The site that a nanobody must cover on this lysozyme from Acinetobacter is chemically mixed. Greasy side chains (leucines, valines, an isoleucine and a tryptophan) sit among asparagines, glutamine, serines and several lysines. A binder therefore has to bury hydrophobic surface without leaving its polar neighbours unsatisfied, and without crowding positive charge against positive charge. Most of the site lies on helices, with loops at its edge.

The target chain reads: MQNKTKLCVGAIGGILAVSIGGVQWTQEREGTVLKPYYDSGRVATVGTGTTVYPNGQKVKITDPPITKKQATEFLQYHMKGDSTVLNQSLKGVKLSQDEYDVYADFVYQYGRNTWLRSSMLRNLKQAKYVQACNSLLLYKYITKHGKKVDCSIATNKCSGVWKWQVKRNKKCLEAQ

The starting nanobody reads: EVQLVESGGGLVQAGGSLRLSCVASGITISNRPMAWYRQPPGNERDWVATIAGDFTTYADSVKGRFTVSRDNAKNTLYLQMNSLEPEDTATYYCWDVMEDIWGQGTLVTVSS

This is the structural model for those sequences.
Amino acid sequence: MQNKTKLCVGAIGGILAVSIGGVQWTQEREGTVLKPYYDSGRVATVGTGTTVYPNGQKVKITDPPITKKQATEFLQYHMKGDSTVLNQSLKGVKLSQDEYDVYADFVYQYGRNTWLRSSMLRNLKQAKYVQACNSLLLYKYITKHGKKVDCSIATNKCSGVWKWQVKRNKKCLEAQ
Amino acid sequence: EVQLVESGGGLVQAGGSLRLSCVASGITISNRPMAWYRQPPGNERDWVATIAGDFTTYADSVKGRFTVSRDNAKNTLYLQMNSLEPEDTATYYCWDVMEDIWGQGTLVTVSS
């Protein structure tokens, strides 16, 4: 049974960080590559989207392969860094752990600036939790060749964006 | 102008079934995220179900009894309600997530 108890975000006795299950959930979406490679922006990357190691050094294409355990640890470190922005924005808001994990995953993929301007944050500050969950579904577009493309339409060939937003929405609603 | 019009409400005995319709105009509902809510007398609107693409999600109180679906050719969202209980008595609304538009509602009364 899922724990649906809402706790204060960023407070003593509340939720301070993404759960280990939340880290693994994000890792499932992103995949894991143990040998350094170049991403689409030609940035050296390893593990689950890691471009900078916890020690502050940039990933080099010549670095040796990492272990799966290291890949998870690097992602966990990155998501802990995101928690500062998430917790500050959600000060005074109560969430279940699964809700927090969903929004942490969103921040990881879409960035802190998108989160700070989001309908989800606005609805959460009004205690409209289900509306916030459903607001995730607004984020279904990408930009291709200067045009906004709706990924909920299968022939647009970006259905993975939409499918994961639906998974976020479902997990969010199930945590209510 | 975007409009959602619910219909199919009425009086039904406990254990019975009812199918609600939400006809959309001004938008094409295929693949759009939409939801059903209900407002019991004297209470706030409660979420019932969400449909997004091929995915459906239900509130615990209706899971296994209610089914959301749509007919793209008729531009209509449906809520099939089975094994109705007196606690299901409410005005039922459809909601379009993208435009933040609600219908006028259709009343369902479930008697003992």

The structures and the rankings alike come from computation; they reflect how good each interface is predicted to be, and no experiment stands behind them. For the starting nanobody, the modelling settles on no trustworthy placement, so its contacts cannot be described. Each mutant below is built on the best design so far and compared with it.

### Mutant 1: N31Y, V97A and M98E

Grafting N31Y, V97A and M98E onto the starting design greatly improves its predicted grip on the target. The mutant becomes the best design so far. Position 31 lies in CDR1, and positions 97 and 98 lie in CDR3. In the new model, the backbone of the binder's Tyr31 hydrogen-bonds to the target's Lys140, while its side chain lies against Ile153. Ala97 and Glu98 both rest on the target's Leu138. A likely contribution is the broad aromatic face that tyrosine offers to Ile153, where asparagine is small and polar. The three changes arrive together, so none can be credited alone.

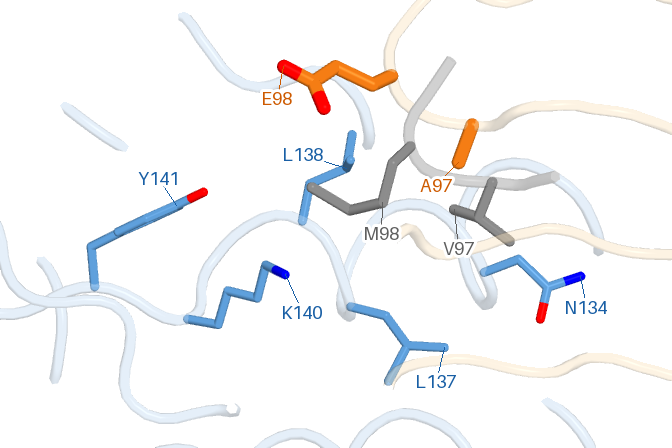
Close-up of V97A and M98E, with the old side chains gray, the new ones orange and target residues including Leu137, Leu138 and Lys140 blue. Only one of the repeated predictions is pictured each time, with dashes for its possible hydrogen bonds; the description keeps to bonds found in a majority of the models.

### Mutant 2: Y31K, P33Y and D100N

If this binder is edited by Y31K, P33Y and D100N, it is predicted to bind the target far less strongly. The best design so far stands. Before the changes, Tyr31 contacts Lys140 and Ile153, Pro33 in CDR1 sits against the target's Leu137 and Leu138, and Asp100 in CDR3 hydrogen-bonds to Gln131. Afterwards no placement is reliable enough to read. Lys31 plausibly hurts by bringing a positive charge close to the target's Lys140, though the other two changes may matter as much.

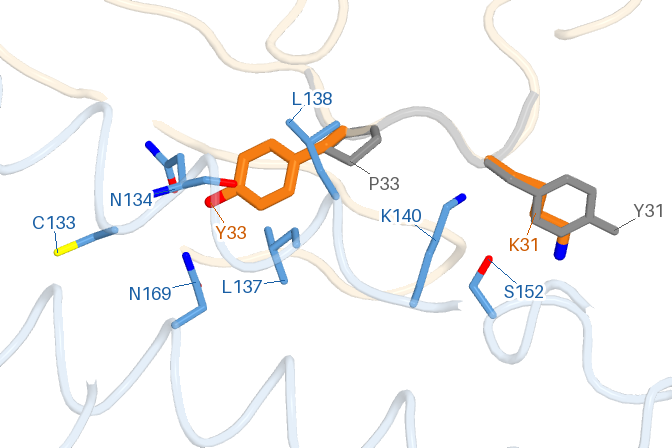
Close-up of Y31K and P33Y, laid onto the earlier design's placement, near the target's Leu137, Leu138 and Lys140.

### Mutant 3: E98K

Checked in silico, E98K looks like a binder downgrade, of plain rather than dramatic size. The best design so far keeps Glu98. This CDR3 residue rests on the target's Leu138 before the change, and Lys98 does the same after it, so the listed contacts do not account for the loss. Charge may: the site holds several lysines, and swapping an acidic side chain for a basic one probably makes the surroundings less favourable.

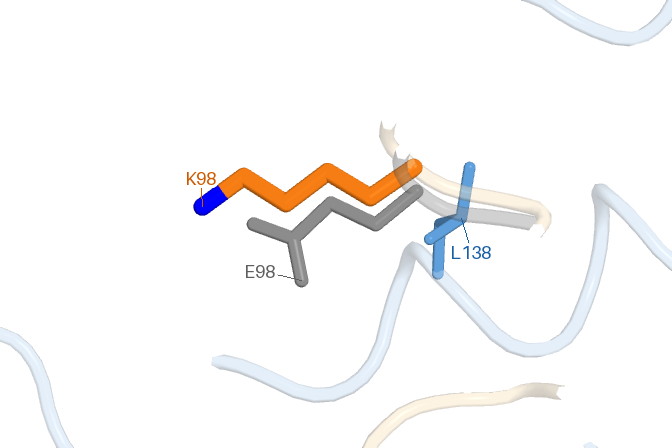
Close-up of E98K beside the target's Leu138.

### Mutant 4: T50K, G53S and D100N

Introducing T50K, G53S and D100N into the binder is expected to lower its affinity for the target sharply. None of the three is carried forward. In the best design so far, Thr50 in CDR2 both hydrogen-bonds to and packs against the target's Asn134. Gly53, also in CDR2, only grazes Trp162, and Asp100 hydrogen-bonds to Gln131. The mutant has no dependable placement. Lysine is much longer than threonine and carries a charge, so it probably fits poorly at position 50, but the test does not separate the three changes.

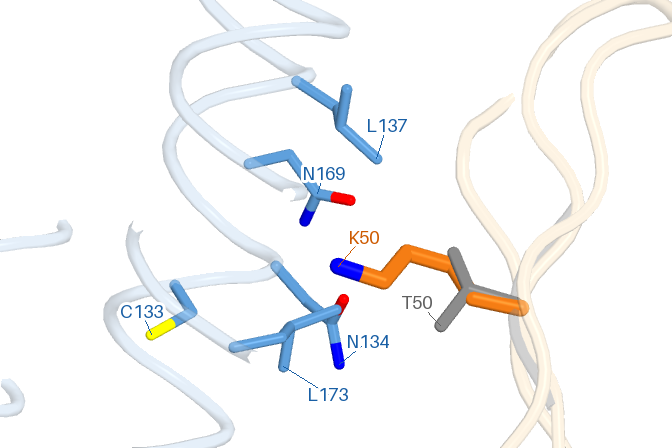
Close-up of T50K, laid onto the earlier design's placement, near the target's Asn134, Leu137 and Asn169.

### Mutant 5: P33H, A52N and E99D

It is the trio P33H, A52N and E99D that is being evaluated, and the resulting binder is predicted to be a much looser one than the best design so far, which remains in place. Pro33 covers the target's Leu137 and Leu138, and Ala52 in CDR2 nestles against Leu137 and Trp162. Glu99 in CDR3 makes no steady contact to begin with. The mutant's own contacts cannot be read with confidence. Both His33 and Asn52 put more polar side chains against greasy target surface, which is a reasonable suspicion for the loss.

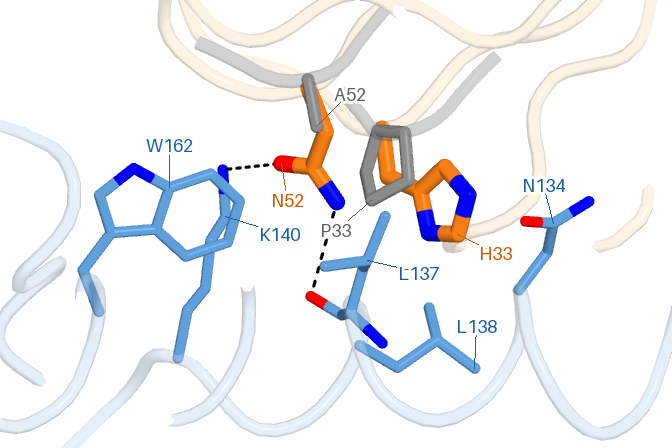
Close-up of P33H and A52N near the target's Leu137, Leu138 and Trp162.

### Mutant 6: F55Y

Grafting F55Y onto the best design so far improves its predicted grip on the target, by a plain margin. The mutant takes over as the best design so far. Phe55, in CDR2, lies against the target's Leu137, Val166 and Lys170. Tyr55 keeps Leu137 and Val166, exchanges Lys170 for Asn169, and adds a hydrogen bond to Asn169. Elsewhere, a hydrogen bond from the binder's Tyr37 to Asn134 disappears. The gain probably comes from tyrosine's hydroxyl, which lets one aromatic side chain serve both the hydrophobic and the polar neighbours.

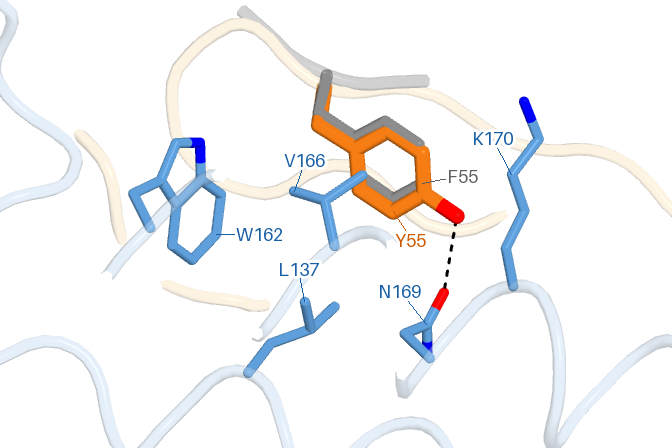
Close-up of F55Y among the target's Leu137, Val166, Asn169 and Lys170.

### Mutant 7: Y31D, P33K and E98F

If this binder is edited by Y31D, P33K and E98F, it is expected to bind the target far less strongly. The best design so far, now carrying Tyr55, is unchanged. The changes replace Tyr31, which touches Lys140 and Ile153, Pro33, which covers Leu137 and Leu138, and Glu98, which rests on Leu138. No reliable placement remains. Putting charged side chains where tyrosine and proline meet hydrophobic residues is a likely part of the trouble, though the share of each change is unknown.

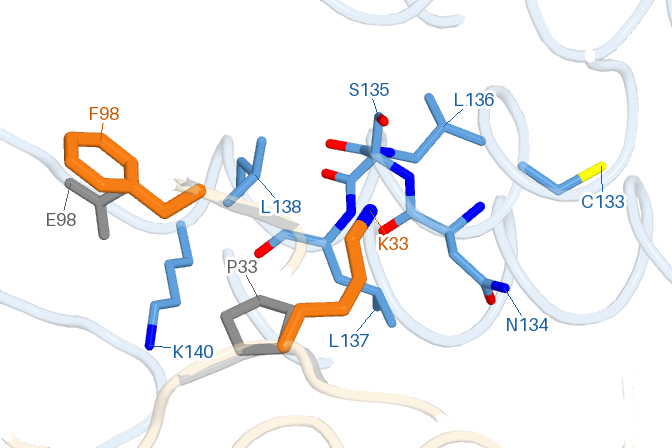
Close-up of P33K and E98F, laid onto the earlier design's placement, near the target's Leu137, Leu138 and Lys140.

### Mutant 8: Y55P

Checked in silico, Y55P looks like a severe binder downgrade, and Tyr55 stays. Of its contacts with the target's Leu137, Val166 and Asn169, Pro55 retains only Val166. The whole binder also shifts in the model: the Tyr31 backbone loses its hydrogen bond to Lys140, and Pro33 and Ala97 both come away from Leu138. Proline has neither an aromatic ring nor a hydroxyl, which plausibly explains why it cannot stand in for tyrosine here.

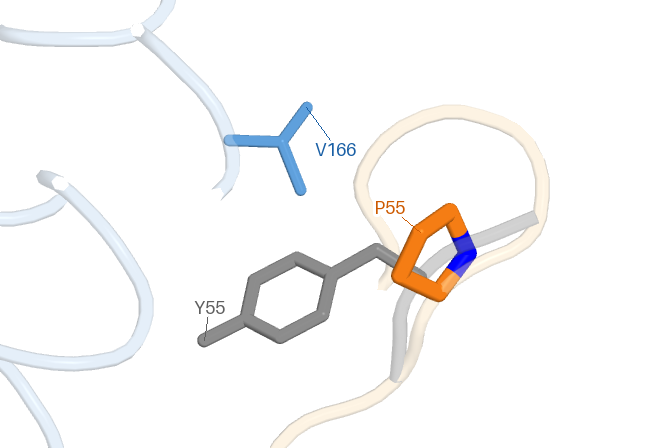
Close-up of Y55P, with the old binder laid onto the new placement, beside the target's Val166.

### Mutant 9: Y31N, T50S and Y55L

Introducing Y31N, T50S and Y55L into the binder is predicted to lower its affinity for the target by a large margin. The best design so far holds. Three contact residues change at once: Tyr31 at Lys140 and Ile153, Thr50 at Asn134, and Tyr55 at Leu137, Val166 and Asn169. The mutant's placement is too uncertain to interpret. Leu55 is hydrophobic but cannot hydrogen-bond to Asn169 through its side chain, and Asn31 gives up an aromatic ring; either loss could contribute.

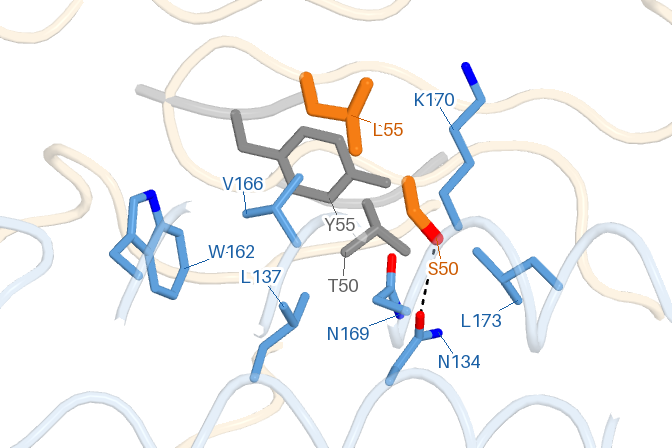
Close-up of T50S and Y55L near the target's Asn134, Leu137, Val166 and Asn169.

### Mutant 10: Y31W, R32T and A97S

It is the set Y31W, R32T and A97S that is being evaluated, and the resulting binder is modelled as far looser than the best design so far, which is retained. Tyr31 contacts the target's Lys140 and Ile153, Arg32 in CDR1 merely grazes Lys140, and Ala97 lies on Leu138. No firm contacts can be given for the mutant. Trp31 is still aromatic, so aromaticity alone does not seem to rescue this combination; its greater bulk may be a problem, or the fault may lie with the other changes.

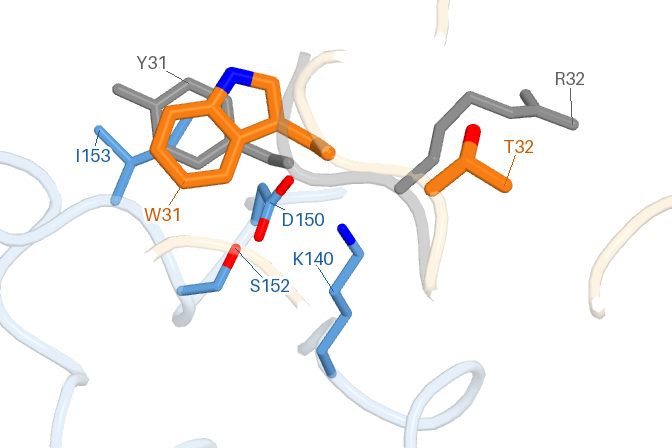
Close-up of Y31W and R32T near the target's Lys140, Asp150, Ser152 and Ile153.

### Mutant 11: Y31H, P33R and T57P

Grafting Y31H, P33R and T57P onto the best design so far greatly loosens its predicted grip on the target. The changes are dropped. Tyr31 and Pro33 hold their usual places, at Lys140 and Ile153 and at Leu137 and Leu138, while Thr57 in CDR2 has only slight contact with Asn169 and Leu173. The mutant yields no trustworthy placement. The long, charged Arg33 is probably ill suited to two leucines, but the evidence covers only the trio.

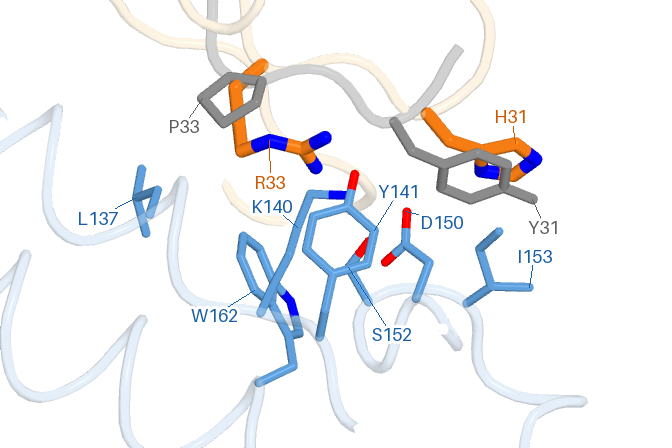
Close-up of Y31H and P33R near the target's Leu137, Lys140 and Ile153.

### Mutant 12: Y55K

If this binder is edited by Y55K, it is predicted to bind the target far less strongly, so Tyr55 is kept. Lys55 still touches Val166 but gives up Leu137 and the contacts with Asn169, including the hydrogen bond. The binder's Tyr37 gains packing on Val130 and Thr57 gains it on Leu173, while Ala97 leaves Leu138. These gains do not compensate. A flexible, charged chain is probably a poor substitute for an aromatic ring on this surface.

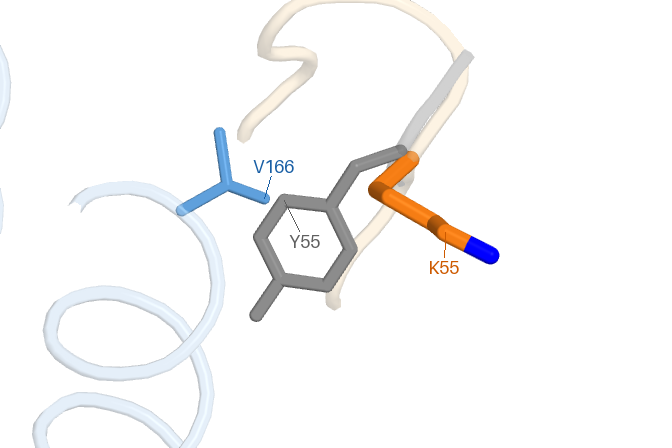
Close-up of Y55K, with the old binder laid onto the new placement, beside the target's Val166.

### Mutant 13: D54H, Y55F and D100N

Checked in silico, the combination D54H, Y55F and D100N looks like a binder downgrade, though not among the heaviest. The best design so far stays. Asp54 in CDR2 hydrogen-bonds to the target's Trp162, and His54 finds no steady partner. Phe55 returns to Leu137, Val166 and Lys170, without the hydrogen bond to Asn169. Asn100 only grazes Gln131, where Asp100 hydrogen-bonds. The loss of three polar contacts fits the result, without showing which matters most.

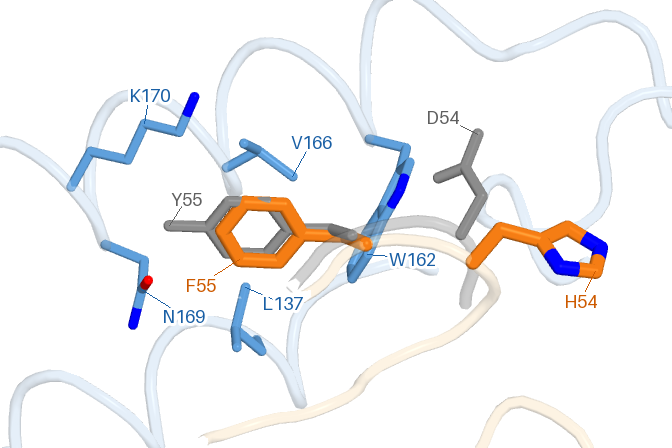
Close-up of D54H and Y55F near the target's Leu137, Trp162, Val166 and Asn169.

### Mutant 14: Y31Q, P33Y and A52L

Introducing Y31Q, P33Y and A52L into the binder is expected to lower its affinity for the target severely. The best design so far is untouched. The residues replaced are Tyr31 at Lys140 and Ile153, Pro33 at Leu137 and Leu138, and Ala52 at Leu137 and Trp162. The mutant's placement is not dependable. Leu52 is hydrophobic, yet larger than alanine, so crowding is a possible cause alongside the two CDR1 changes.

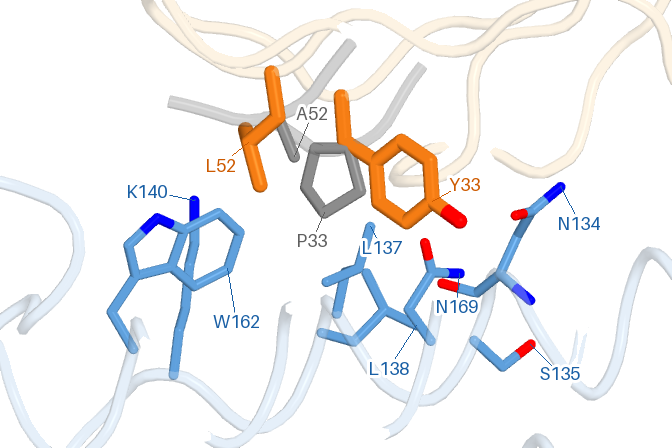
Close-up of P33Y and A52L near the target's Leu137, Leu138 and Trp162.

### Mutant 15: T57S

It is T57S that is being evaluated, and the resulting binder is predicted to be about as tight as the best design so far, which is kept. Thr57 makes only light contact with the target's Asn169 and Leu173, and Ser57 just grazes Leu173. The two side chains are both small and carry a hydroxyl, and so little rests on this position that a minor trim probably costs nothing noticeable.

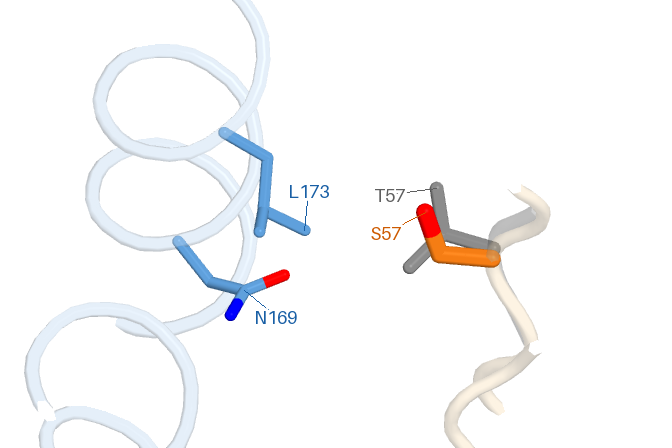
Close-up of T57S beside the target's Asn169 and Leu173.

### Mutant 16: A52D, D54I and W95R

Grafting A52D, D54I and W95R onto the best design so far greatly loosens its predicted grip on the target. All three are set aside. Ala52 lies against Leu137 and Trp162, Asp54 hydrogen-bonds to Trp162, and Trp95 in CDR3 packs against Gln131 and Asn134. No reliable contacts replace them. The changes put charge where a small hydrophobic residue sits, and grease where a hydrogen bond forms, so a mismatch of polarity is a fair inference for the group.

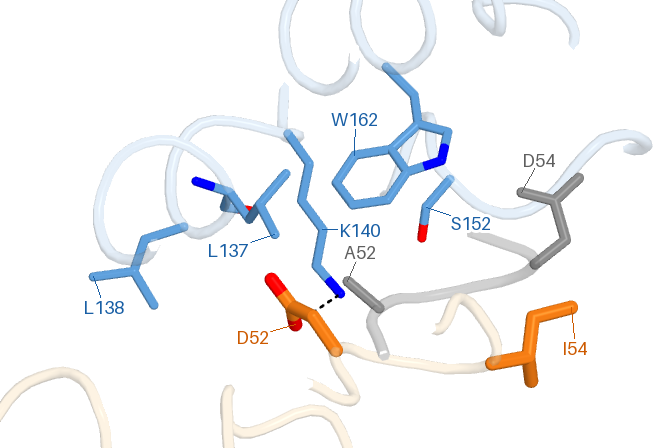
Close-up of A52D and D54I near the target's Leu137, Leu138 and Trp162.

### Mutant 17: Y55I

If this binder is edited by Y55I, it is predicted to bind the target far less strongly, and Tyr55 remains. Ile55 keeps Val166 but loses Leu137 and Asn169. At a distance, Thr50 no longer packs on Asn134, nor Trp102 on Gln131. Isoleucine is hydrophobic but has no ring or hydroxyl, which suggests that greasiness alone is not enough at this position.

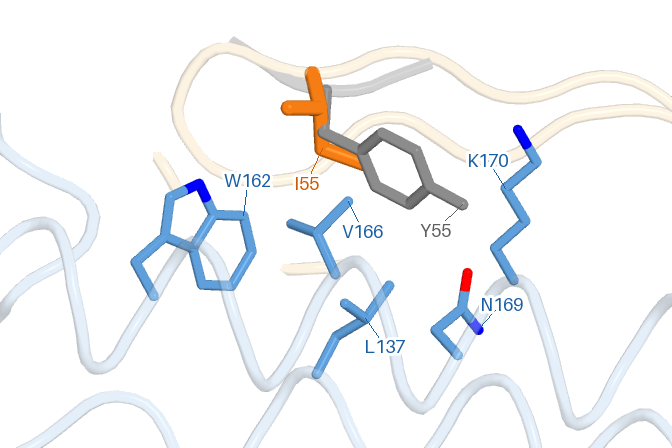
Close-up of Y55I among the target's Leu137, Val166 and Asn169.

### Mutant 18: T50H

Checked in silico, T50H looks like a severe binder downgrade, and Thr50 stays. His50 keeps both the hydrogen bond and the packing with Asn134, and even adds Leu137. The one listed loss is Trp102 leaving Gln131, which hardly explains so large a drop. The bulk of histidine in a place held by a smaller side chain may disturb the fit.

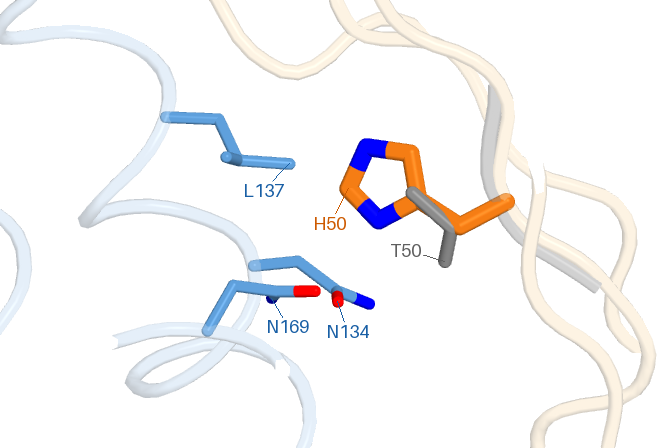
Close-up of T50H near the target's Asn134, Leu137 and Asn169.

### The best design overall

The best design is mutant 6, which carries N31Y, V97A, M98E and F55Y. It ranks far above the starting nanobody, and its predicted interface is confident.

Its sequence reads: EVQLVESGGGLVQAGGSLRLSCVASGITISYRPMAWYRQPPGNERDWVATIAGDYTTYADSVKGRFTVSRDNAKNTLYLQMNSLEPEDTATYYCWDAEEDIWGQGTLVTVSS

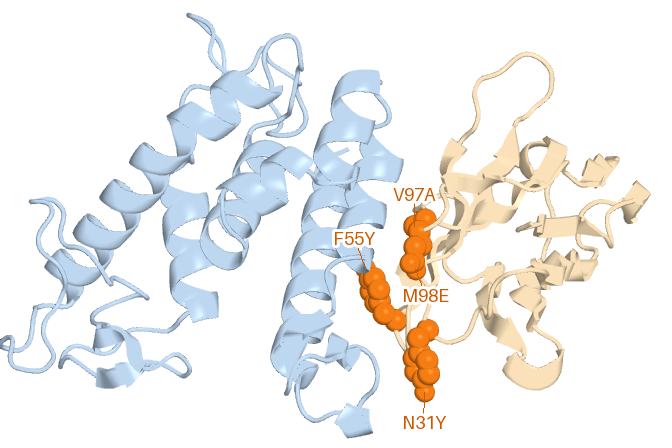
The whole final complex, with the target pale blue, the binder pale orange and the side chains that differ from the start as orange spheres.

### What this site asks of a binder

The clearest lesson concerns position 55. The predictions favor an aromatic side chain there, and tyrosine over phenylalanine, because it covers Leu137 and Val166 while hydrogen-bonding to Asn169. Proline, lysine and isoleucine each fail badly on their own.

Position 50 favors threonine, at Asn134; histidine alone is costly, while lysine and serine fail only in company. At position 98, glutamate is preferred to lysine, so added positive charge is best avoided there.

Other lessons are less certain, since their changes always come in groups. Tyr31 serves well beside Lys140 and Ile153, and no group that replaces it does well. Pro33 and Ala52 suit the hydrophobic patch of Leu137, Leu138 and Trp162, where larger, polar or charged replacements accompany heavy losses. Asp54 and Asp100 appear worth keeping for their hydrogen bonds to Trp162 and Gln131, as does Trp95 for its packing on Gln131 and Asn134. Position 57 tolerates serine and offers little to gain.

Overall, the predictions favor compact or aromatic side chains over the hydrophobic patch, hydrogen-bonding groups at its polar rim, and no extra positive charge near the target's lysines.